Engineer: The target is a bacterial polymerase nucleotidyl transferase domain-containing protein.

Target sequence: MDNEEYKEDIQKLSVEAIYNKYIISGDIWYFRNKYGYNWFEEYDRFKMFISNKLGVHYNDIAVAGSAKLGFSLNPKKNFRAFNDESDIDIIVISQKYFYLFWDSYRKDSYAEIRTPYFNKVCFSIFRKYIIFDGFSKTNPEYLKWLKKTQGFEKDLQLDFEIENDIHYRIFESWDAAKDYYMSSIAKAKKIIQEK

Starting nanobody, numbered sequentially along the chain: QVQLQESGGGLVQAGGSLRLSCAASGSSNYKFYWDWDRQAPGKQRELVATIDEDGDTDYADSVKGRFTISRDNAKNTVYLQMNSLKPEDTAVYYCNAIRLPDDDDLRSYWGQGTQVTVSS

This is the structural model for those sequences.
């Protein structure tokens, strides 16, 4: 699957069919491209490493976004190929982390801590995912998260020869993640169909 | 990849001035929301000053009238001018940036921090 095939599919297939073909797929372009033979073994090791560090089951961790597909699903990015400036996006399914960060953000709100994009973060929480980049760097739970993830990032990058930035997104459940990607595909279809 | 680099910290006597700089490398986008935080030993990190993508600024009460945040879009750089420094301003100062997405995810970046020490 490549971005030329996707450009046709986005016009012709239903949202559900695109989700099933591209998002449910077990293929992880970044690992296949990097490791070739036995890329599944390296991908399993990668998930296990993060699982042990975060205390989350490795089946609740997945590479997503352009690192998964080899290209962006976003028509506003012209479905550009994954490159050295791309992030490796990792989704983490955890009710524990989701409610921890929701509670922490709620406390910031009552403490009148200034946070940019308050409405965007609140909207994400309502849809059961966390946008860390909208949290104040003064938030104590976000700081603990940063210390943890930055604390192992160098080892993770050296062990897997990764030079790209690694970015995490928490979802409360796999259903929340599914809804997010279904919505993203639906928006992409509308953008392509309008004109 | 965007990387932030702080500079301009150091040792200064009370009543003195310092100017912190934070330059973003690896980016052609100048529409950041910027802030400066600080953390003194044994204290929680606190927000010091912000400048949004439109140039609107805001300050913590403890620094109003003494500190000024500004930016230079051509250099992709944010500054913190710190005047009338007090010993209680002693802290590690961090710059942070949030890139505005074009309907994409927010992306945030942070520096490693620069030490400011104000002696009495």
């Amino acid at each position: 699957m490549d971005n030329e095939e996707y450009k046709e599919d986005i016009q012709k297939l239903s949202v559900e069919a695109i989700y099933n073909k591209y998002i449910i797929s077990g293929d992880i372009w970044y690992f296949r491209n990097k490791y070739g033979y036995n890329w599944f073994e390296e991908y399993d090791r990668f998930k296990m490493f993060i699982s042990n560090k975060l205390g989350v089951h490795y089946n609740d961790i997945a590479v997503a976004g352009s690192a998964k597909l080899g290209f962006s699903l976003n028509p506003k990015k012209n479905f550009r190929a994954f490159n050295d400036e791309s992030d490796i996006d990792i989704i983490v399914i955890s009710q524990k982390y989701f409610y921890l960060f929701w509670d922490s953000y709620r406390k910031d709100s009552y403490a009148e801590i200034r946070t940019p994009y308050f409405n965007k973060v609140c909207f994400s929480i309502f849809r059961k995912y966390i946008i860390f980049d909208g949290f104040s760097k003064t938030n104590p739970e976000y700081l603990k998260w940063l210390k943890k993830t930055q604390g192992f990032e160098k080892d993770l990058q050296l062990d897997f020869e990764i030079e790209n930035d690694i970015h995490y997104r928490i979802f409360e459940s796999w259903d929340a993640a599914k809804d997010y990607y279904m919505s993203s595909i639906a928006k992409a279809k509308k953008i392509i169909q309008e004109k | 990849q965007v990387q932030l680099q702080e500079s301009g910290g150091g040792l200064v006597q009370a009543g003195g001035s310092l100017r912190l700089s934070c330059a973003a490398s690896g980016s052609s986008n100048y529409k950041f929301y910027w802030d400066w935080d600080r953390q003194a030993p044994g204290k929680q990190r606190e927000l010091v000053a912000t400048i949004d993508e439109d140039g609107d600024t805001d300050y913590a009460d403890s620094v109003k009238g003494r500190f000024t945040i500004s930016r230079d879009n051509a250099k992709n750089t944010v500054y913190l001018q710190m005047n009338s420094l007090k010993p209680e301003d002693t802290a590690v100062y961090y710059c942070n940036a949030i890139r505005l997405p074009d309907d994409d995810d927010l992306r945030s970046y942070w520096g490693q921090g620069t030490q400011v020490t104000v002696s009495s």

Analyst: All structures and binding outcomes here are computational predictions, and none has been measured.

Engineer: What does Asp102→Tyr/Asp105→Gly do in the nanobody's CDR3?

Analyst: Predicted affinity is much lower than for the starting design, our reference. Asp102 only grazes the target's Lys76, but Asp105 forms a salt bridge with its Arg169, which glycine cannot do. The mutant has no reliable pose, so blaming that loss is an inference.

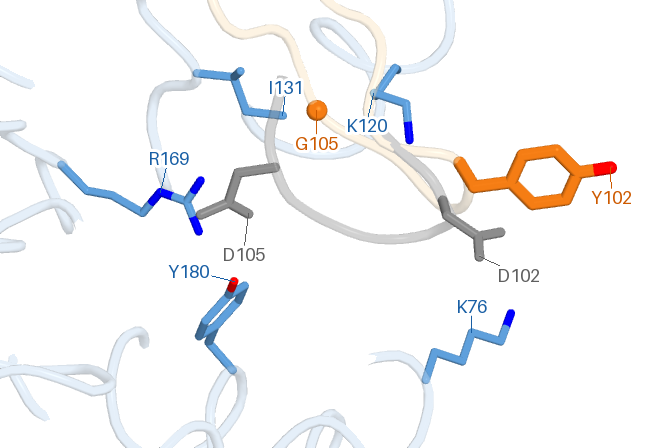
Asp102→Tyr/Asp105→Gly laid onto the reference pose near Lys76 and Arg169, with old side chains gray, new ones orange and target residues blue. Here and below, any dashes link polar atoms that lie close in one sampled model; the description keeps to bonds found in a majority of the models.

Engineer: And Asn96→Asp/Ile98→Phe/Asp103→Val, also in CDR3?

Analyst: This is expected to be a much weaker binder. In the reference, Asn96 rests against the target's Lys137 and Ile98 against its Pro116 and Tyr117, while Asp103 has no consistent partner. Phenylalanine may be too bulky, but the mutant's placement is uncertain.

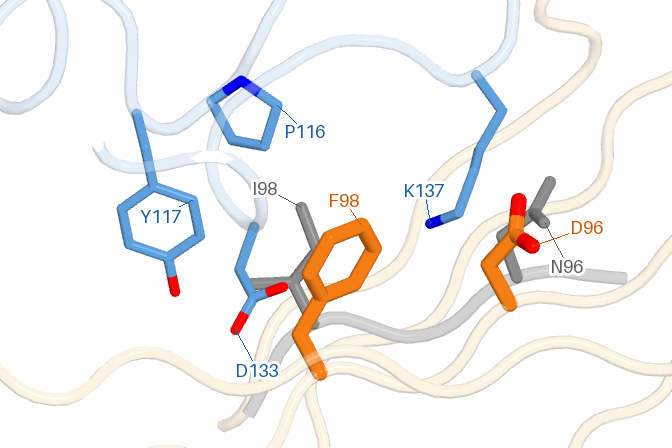
Ile98→Phe and Asn96→Asp with target Pro116, Tyr117 and Lys137.

Engineer: What about Asp105→Asn alone?

Analyst: It is computed to be strongly unfavorable, with no dependable pose. Asparagine keeps the size but drops the charge, suggesting that the salt bridge to the target's Arg169 matters.

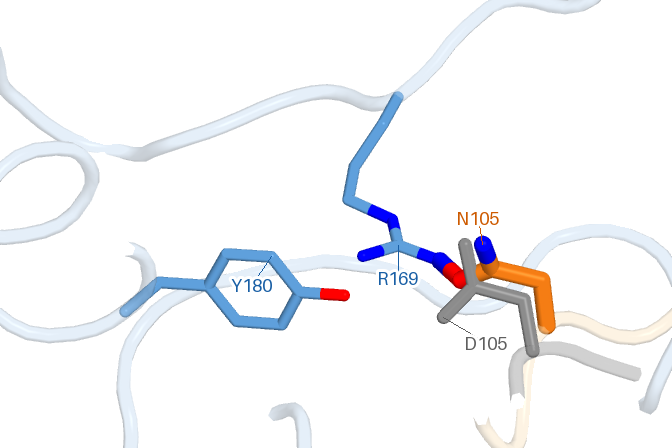
Asp105→Asn with target Arg169 and Tyr180.

Engineer: How does Leu100→Asn/Asp104→Trp in CDR3 fare?

Analyst: Predicted affinity is lower. Leu100 lies against the target's Tyr117, and Asp104 hydrogen-bonds to its Asn74 and pairs with Lys77. Losing either the hydrophobic contact or the charge could hurt, but the mutant's pose is unresolved.

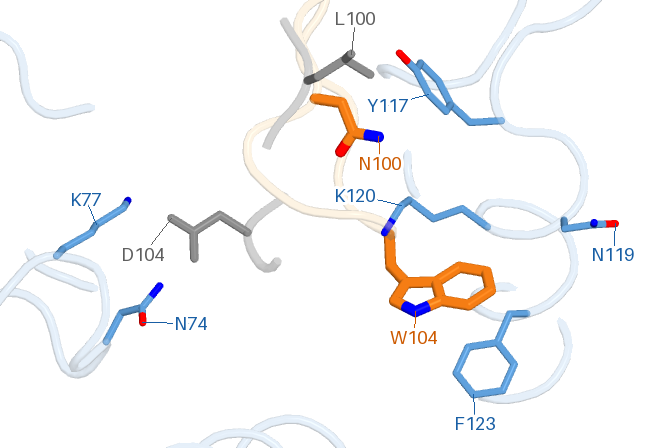
Leu100→Asn/Asp104→Trp laid onto the reference pose near target Asn74, Lys77 and Tyr117.

Engineer: And Tyr109→Phe, at the end of CDR3?

Analyst: A much weaker binder is expected, with no trustworthy pose. Only a hydroxyl goes, and Tyr109 merely brushes the target's Lys137, so the contacts don't explain it.

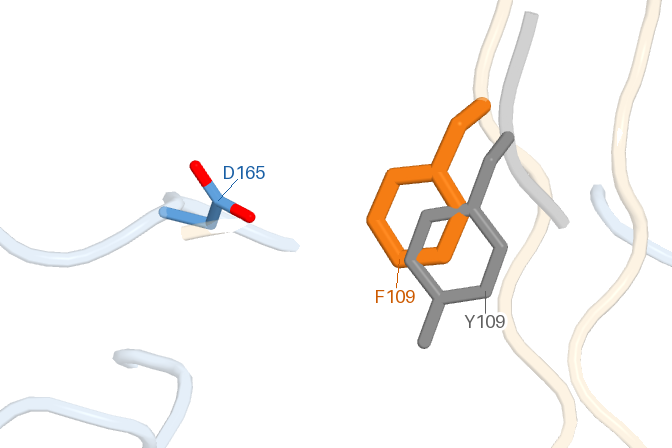
Tyr109→Phe with target Asp165.

Engineer: What about Tyr33→Phe/Asp58→Val/Asp105→Tyr, across the three CDRs?

Analyst: Predicted affinity is far lower. Tyr33 normally meets the target's Pro116, while Asp58 and Asp105 pair with its Arg114 and Arg169. Neutral replacements cannot form those salt bridges, a plausible cause, though the mutant cannot be placed reliably.

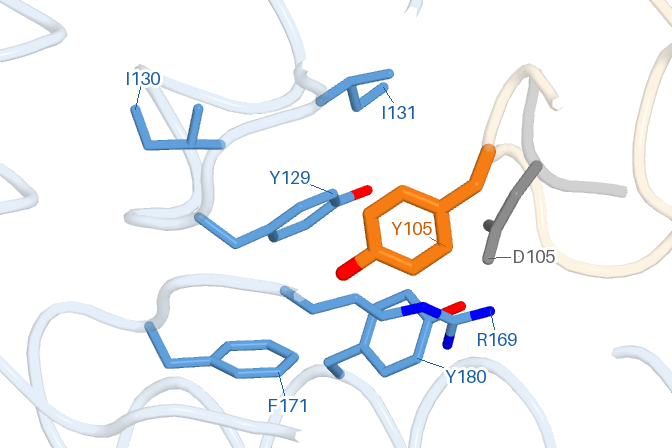
Asp105→Tyr with target Tyr129, Arg169 and Tyr180.

Engineer: And Asp58→Ile/Asp105→Glu?

Analyst: The pair is computed to be very unfavorable, again without a settled pose. Glutamate keeps the charge but may be too long to suit the target's Arg169. Isoleucine also forfeits the bridge to Arg114, so the cause is ambiguous.

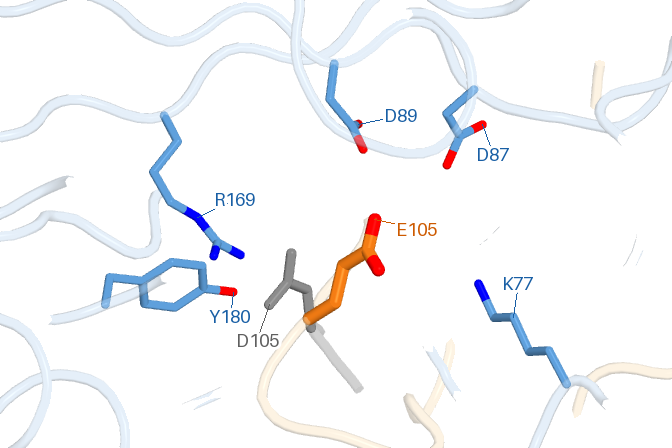
Asp105→Glu with target Asp87, Asp89 and Arg169.

Engineer: What does Ile98→Val/Leu100→Pro/Ser108→Ala do in CDR3?

Analyst: It is expected to be a much stronger binder and becomes the reference. Val98 still meets the target's Pro116 and Tyr117, while Pro100 only skims Tyr117. Ala108 keeps the backbone hydrogen bond to Asp133 but loses serine's bonds to Asp133 and Lys137. The target's Arg114 trades its salt bridge with Asp58 for one with Asp52 and hydrogen-bonds to Thr50. Smaller, stiffer residues may seat the loop better, but no single mutation can be credited.

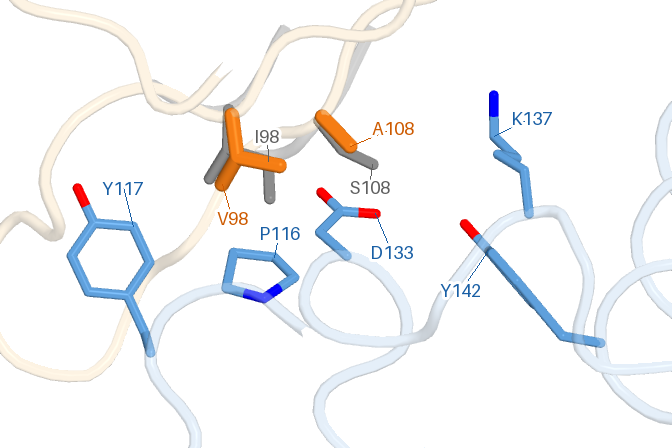
Ser108→Ala and Ile98→Val with target Pro116, Tyr117, Asp133 and Lys137.

Engineer: And Thr50→Trp in CDR2?

Analyst: Predicted affinity is lower. Tryptophan still touches the target's Arg114 but loses threonine's hydrogen bond, and the binder's Asp52 stops packing there. The large ring probably crowds the site.

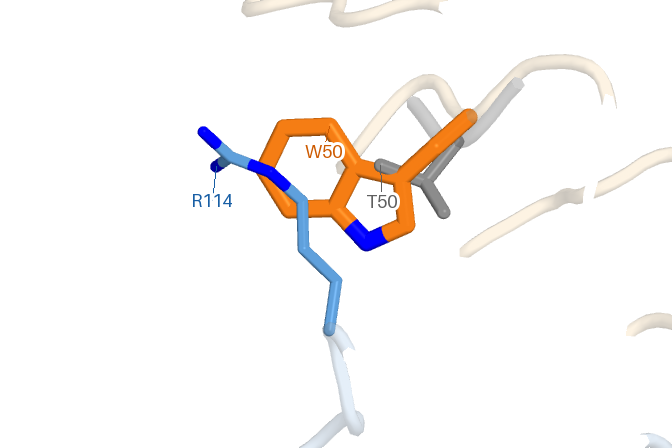
Thr50→Trp with target Arg114.

Engineer: What about Tyr33→Arg/Arg107→Glu?

Analyst: This is computed to be highly unfavorable, and its pose is uncertain. Tyr33 sits against the target's Thr115 and Pro116, and Arg107 forms salt bridges with its Asp87 and Asp89. Glutamate would likely repel those acids, while the new arginine could repel Arg114.

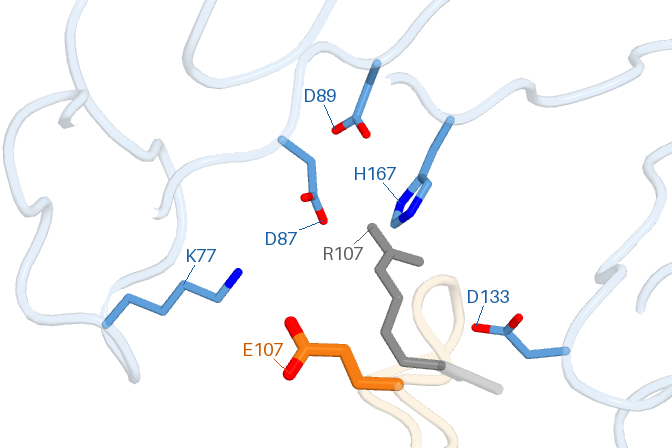
Arg107→Glu with target Asp87, Asp89 and His167.

Engineer: And Pro101→Val in CDR3?

Analyst: Predicted affinity is higher, making this the reference. Proline lies against the target's Tyr117 and Lys120, whereas valine has no lasting contact. Instead, the binder's Tyr33 and Pro100 settle against Tyr117 and Asp102 hydrogen-bonds to Asn74, though other contacts go, including Arg107's bridge to Asp89. The benefit may come from letting the loop rearrange.

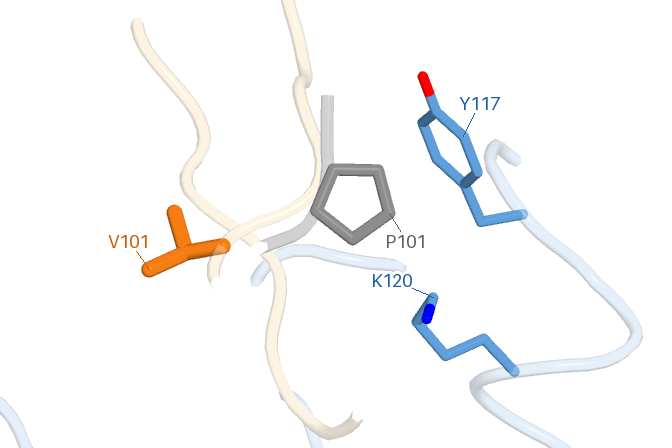
Pro101→Val with target Tyr117 and Lys120.

Engineer: How about Thr50→Ile/Asp58→Ser in CDR2?

Analyst: Predicted affinity is essentially unchanged, and the reference stays. Ile50 touches the target's Arg114 without threonine's hydrogen bond, and Ser58 hardly reaches it. That bond seems dispensable, and Asp58 has no salt bridge to lose in this reference.

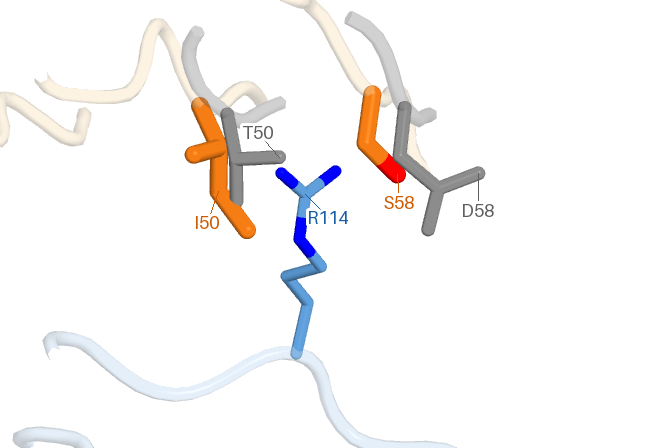
Thr50→Ile/Asp58→Ser with target Arg114.

Engineer: And Ser28→Gly in CDR1 with Arg99→Ala in CDR3?

Analyst: A stronger binder is expected, so both mutations join the reference. Neither new residue holds the target, and previously only Arg99 grazed its Tyr117. The effect looks indirect: the binder's Tyr33 shifts from Tyr117 to Arg114, hydrogen-bonding to its backbone, and Asp35 gains a salt bridge with the target's Lys137.

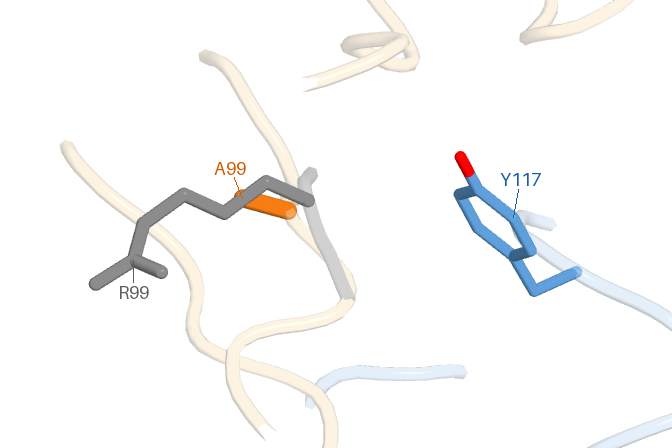
Arg99→Ala with target Tyr117.

Engineer: What does Asp56→Ser/Thr57→Ile/Pro100→Ala do?

Analyst: It is computed to be unfavorable. CDR2 positions 56 and 57 remain at the fringe of the target's Arg114, and Ala100 meets Tyr117 as proline does. However, Tyr33 lets go of Arg114 and Asp35 loses its bridge to Lys137, perhaps because the loops shift.

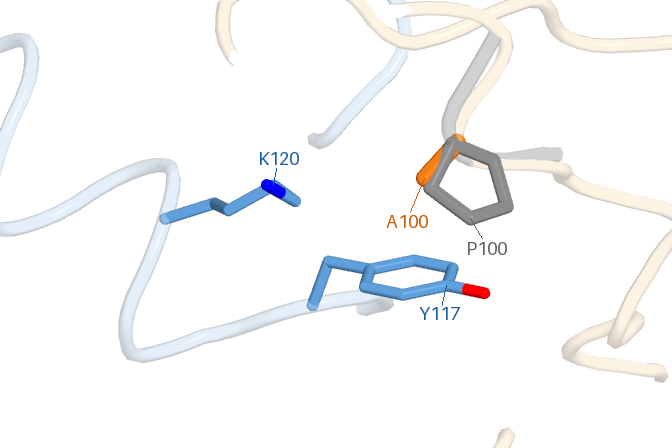
Pro100→Ala with target Tyr117 and Lys120.

Engineer: And Glu53→Phe in CDR2 with Asp103→Ser?

Analyst: Predicted affinity is much lower. Glu53 lies against the target's Tyr117 and hydrogen-bonds to its backbone, while phenylalanine scarcely touches it. Ser103 keeps the backbone bond to Lys120 but loses the salt bridge to Lys76. Asp58's bridge to Arg114, present in this reference, also goes. These polar losses probably add up.

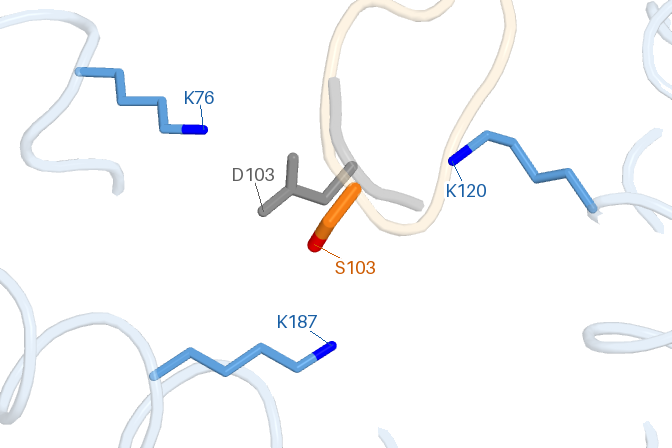
Asp103→Ser with target Lys76, Lys120 and Lys187.

Engineer: What about Asp58→Tyr/Val98→His?

Analyst: This mutant is expected to be a weaker binder. Tyr58 touches the target's Arg114 without a salt bridge, and His98 still meets Pro116. Tyr33 also loses its hold on Arg114 and Asp52 its packing there, so the larger rings may disturb that cluster.

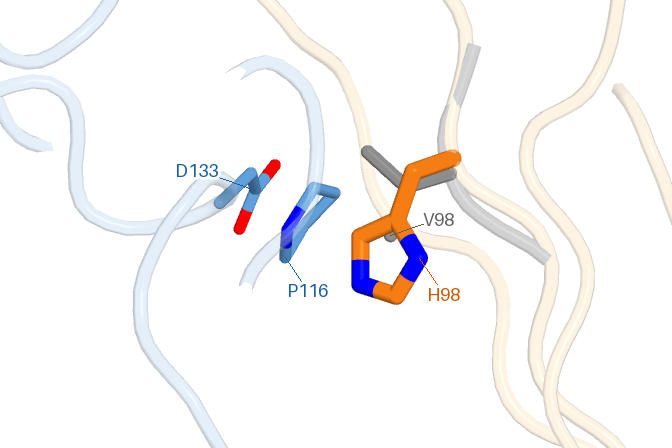
Val98→His with target Pro116 and Asp133.

Engineer: And Tyr33→Val/Asp52→Asn/Arg107→Glu?

Analyst: A far weaker binder is expected. Val33 touches the target's Pro116 and Tyr117 but no longer reaches Arg114, and neutral Asn52 loses its salt bridge there. Glu107 abandons Asp87 and His167. Both patches lose complementary charges, and their shares cannot be separated.

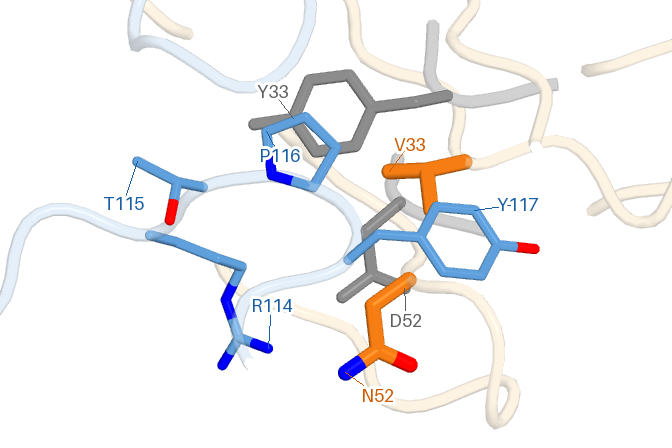
Tyr33→Val and Asp52→Asn with target Arg114, Pro116 and Tyr117.

Engineer: How does Glu53→Val/Val98→Trp/Asp104→Met fare?

Analyst: It is computed to be strongly unfavorable. Trp98 adds contact with the target's Tyr117 and a hydrogen bond to Asp133's backbone, and Met104 spreads over Tyr180, Ser183 and Ser184. But Val53 cannot bond to Tyr117's backbone, and Met104 gives up aspartate's salt bridge to Lys187 and backbone bond to Arg169. Extra packing apparently fails to replace those polar links.

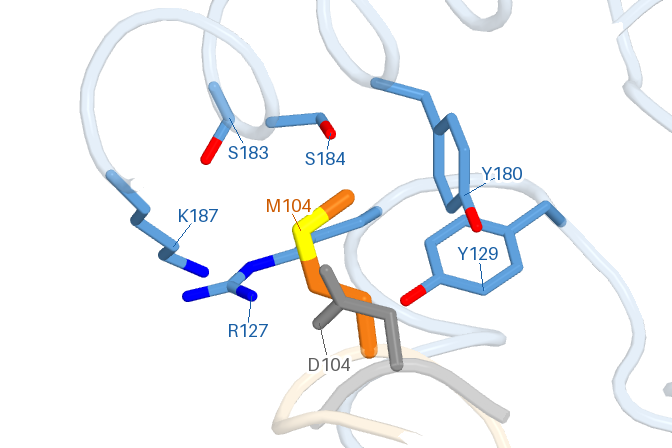
Asp104→Met with target Tyr180, Ser184 and Lys187.

Engineer: Which design is best overall?

Analyst: The one carrying Ser28→Gly/Ile98→Val/Arg99→Ala/Leu100→Pro/Pro101→Val/Ser108→Ala, with a confidently modelled interface and much higher predicted affinity than the start.

Its sequence: QVQLQESGGGLVQAGGSLRLSCAASGSGNYKFYWDWDRQAPGKQRELVATIDEDGDTDYADSVKGRFTISRDNAKNTVYLQMNSLKPEDTAVYYCNAVAPVDDDDLRAYWGQGTQVTVSS

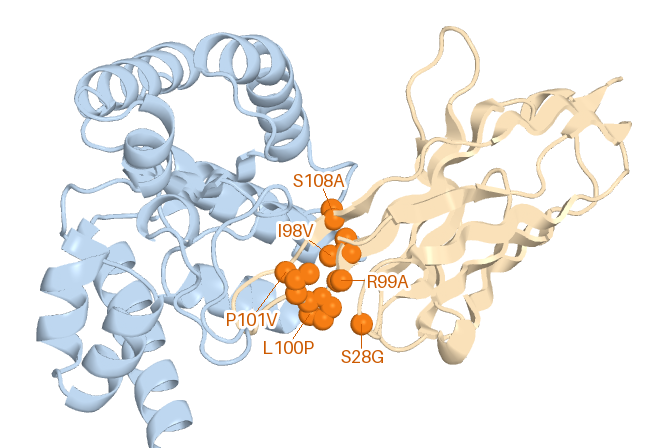
The whole final complex, with the target pale blue, the binder pale orange and side chains that differ from the start as orange spheres.

Engineer: What does this target want from a binder?

Analyst: The predictions favor complementary charges around a compact hydrophobic contact. The binder's Asp103, Asp104 and Asp105 pair with the target's Lys76, Lys187 and Arg169, while Asp52 and Asp58 pair with Arg114, and Asp35 with Lys137. The binder's Arg107 supplies the positive partner for Asp87.

The target's stretch from Arg114 to Tyr117 takes packing from Tyr33, Val98, Pro100 and Leu106, and offers backbone hydrogen bonds to Tyr33 and Glu53. Small residues at binder positions 98, 99 and 108 and valine at 101 are favored, though only the last is tested alone.

The predictions argue against neutralizing Asp105, removing Tyr109's hydroxyl or putting tryptophan at 50. On evidence from combined mutations, they also disfavor reversing Arg107's charge, placing rings at 98, and trading Glu53 or Asp104 for hydrophobic side chains.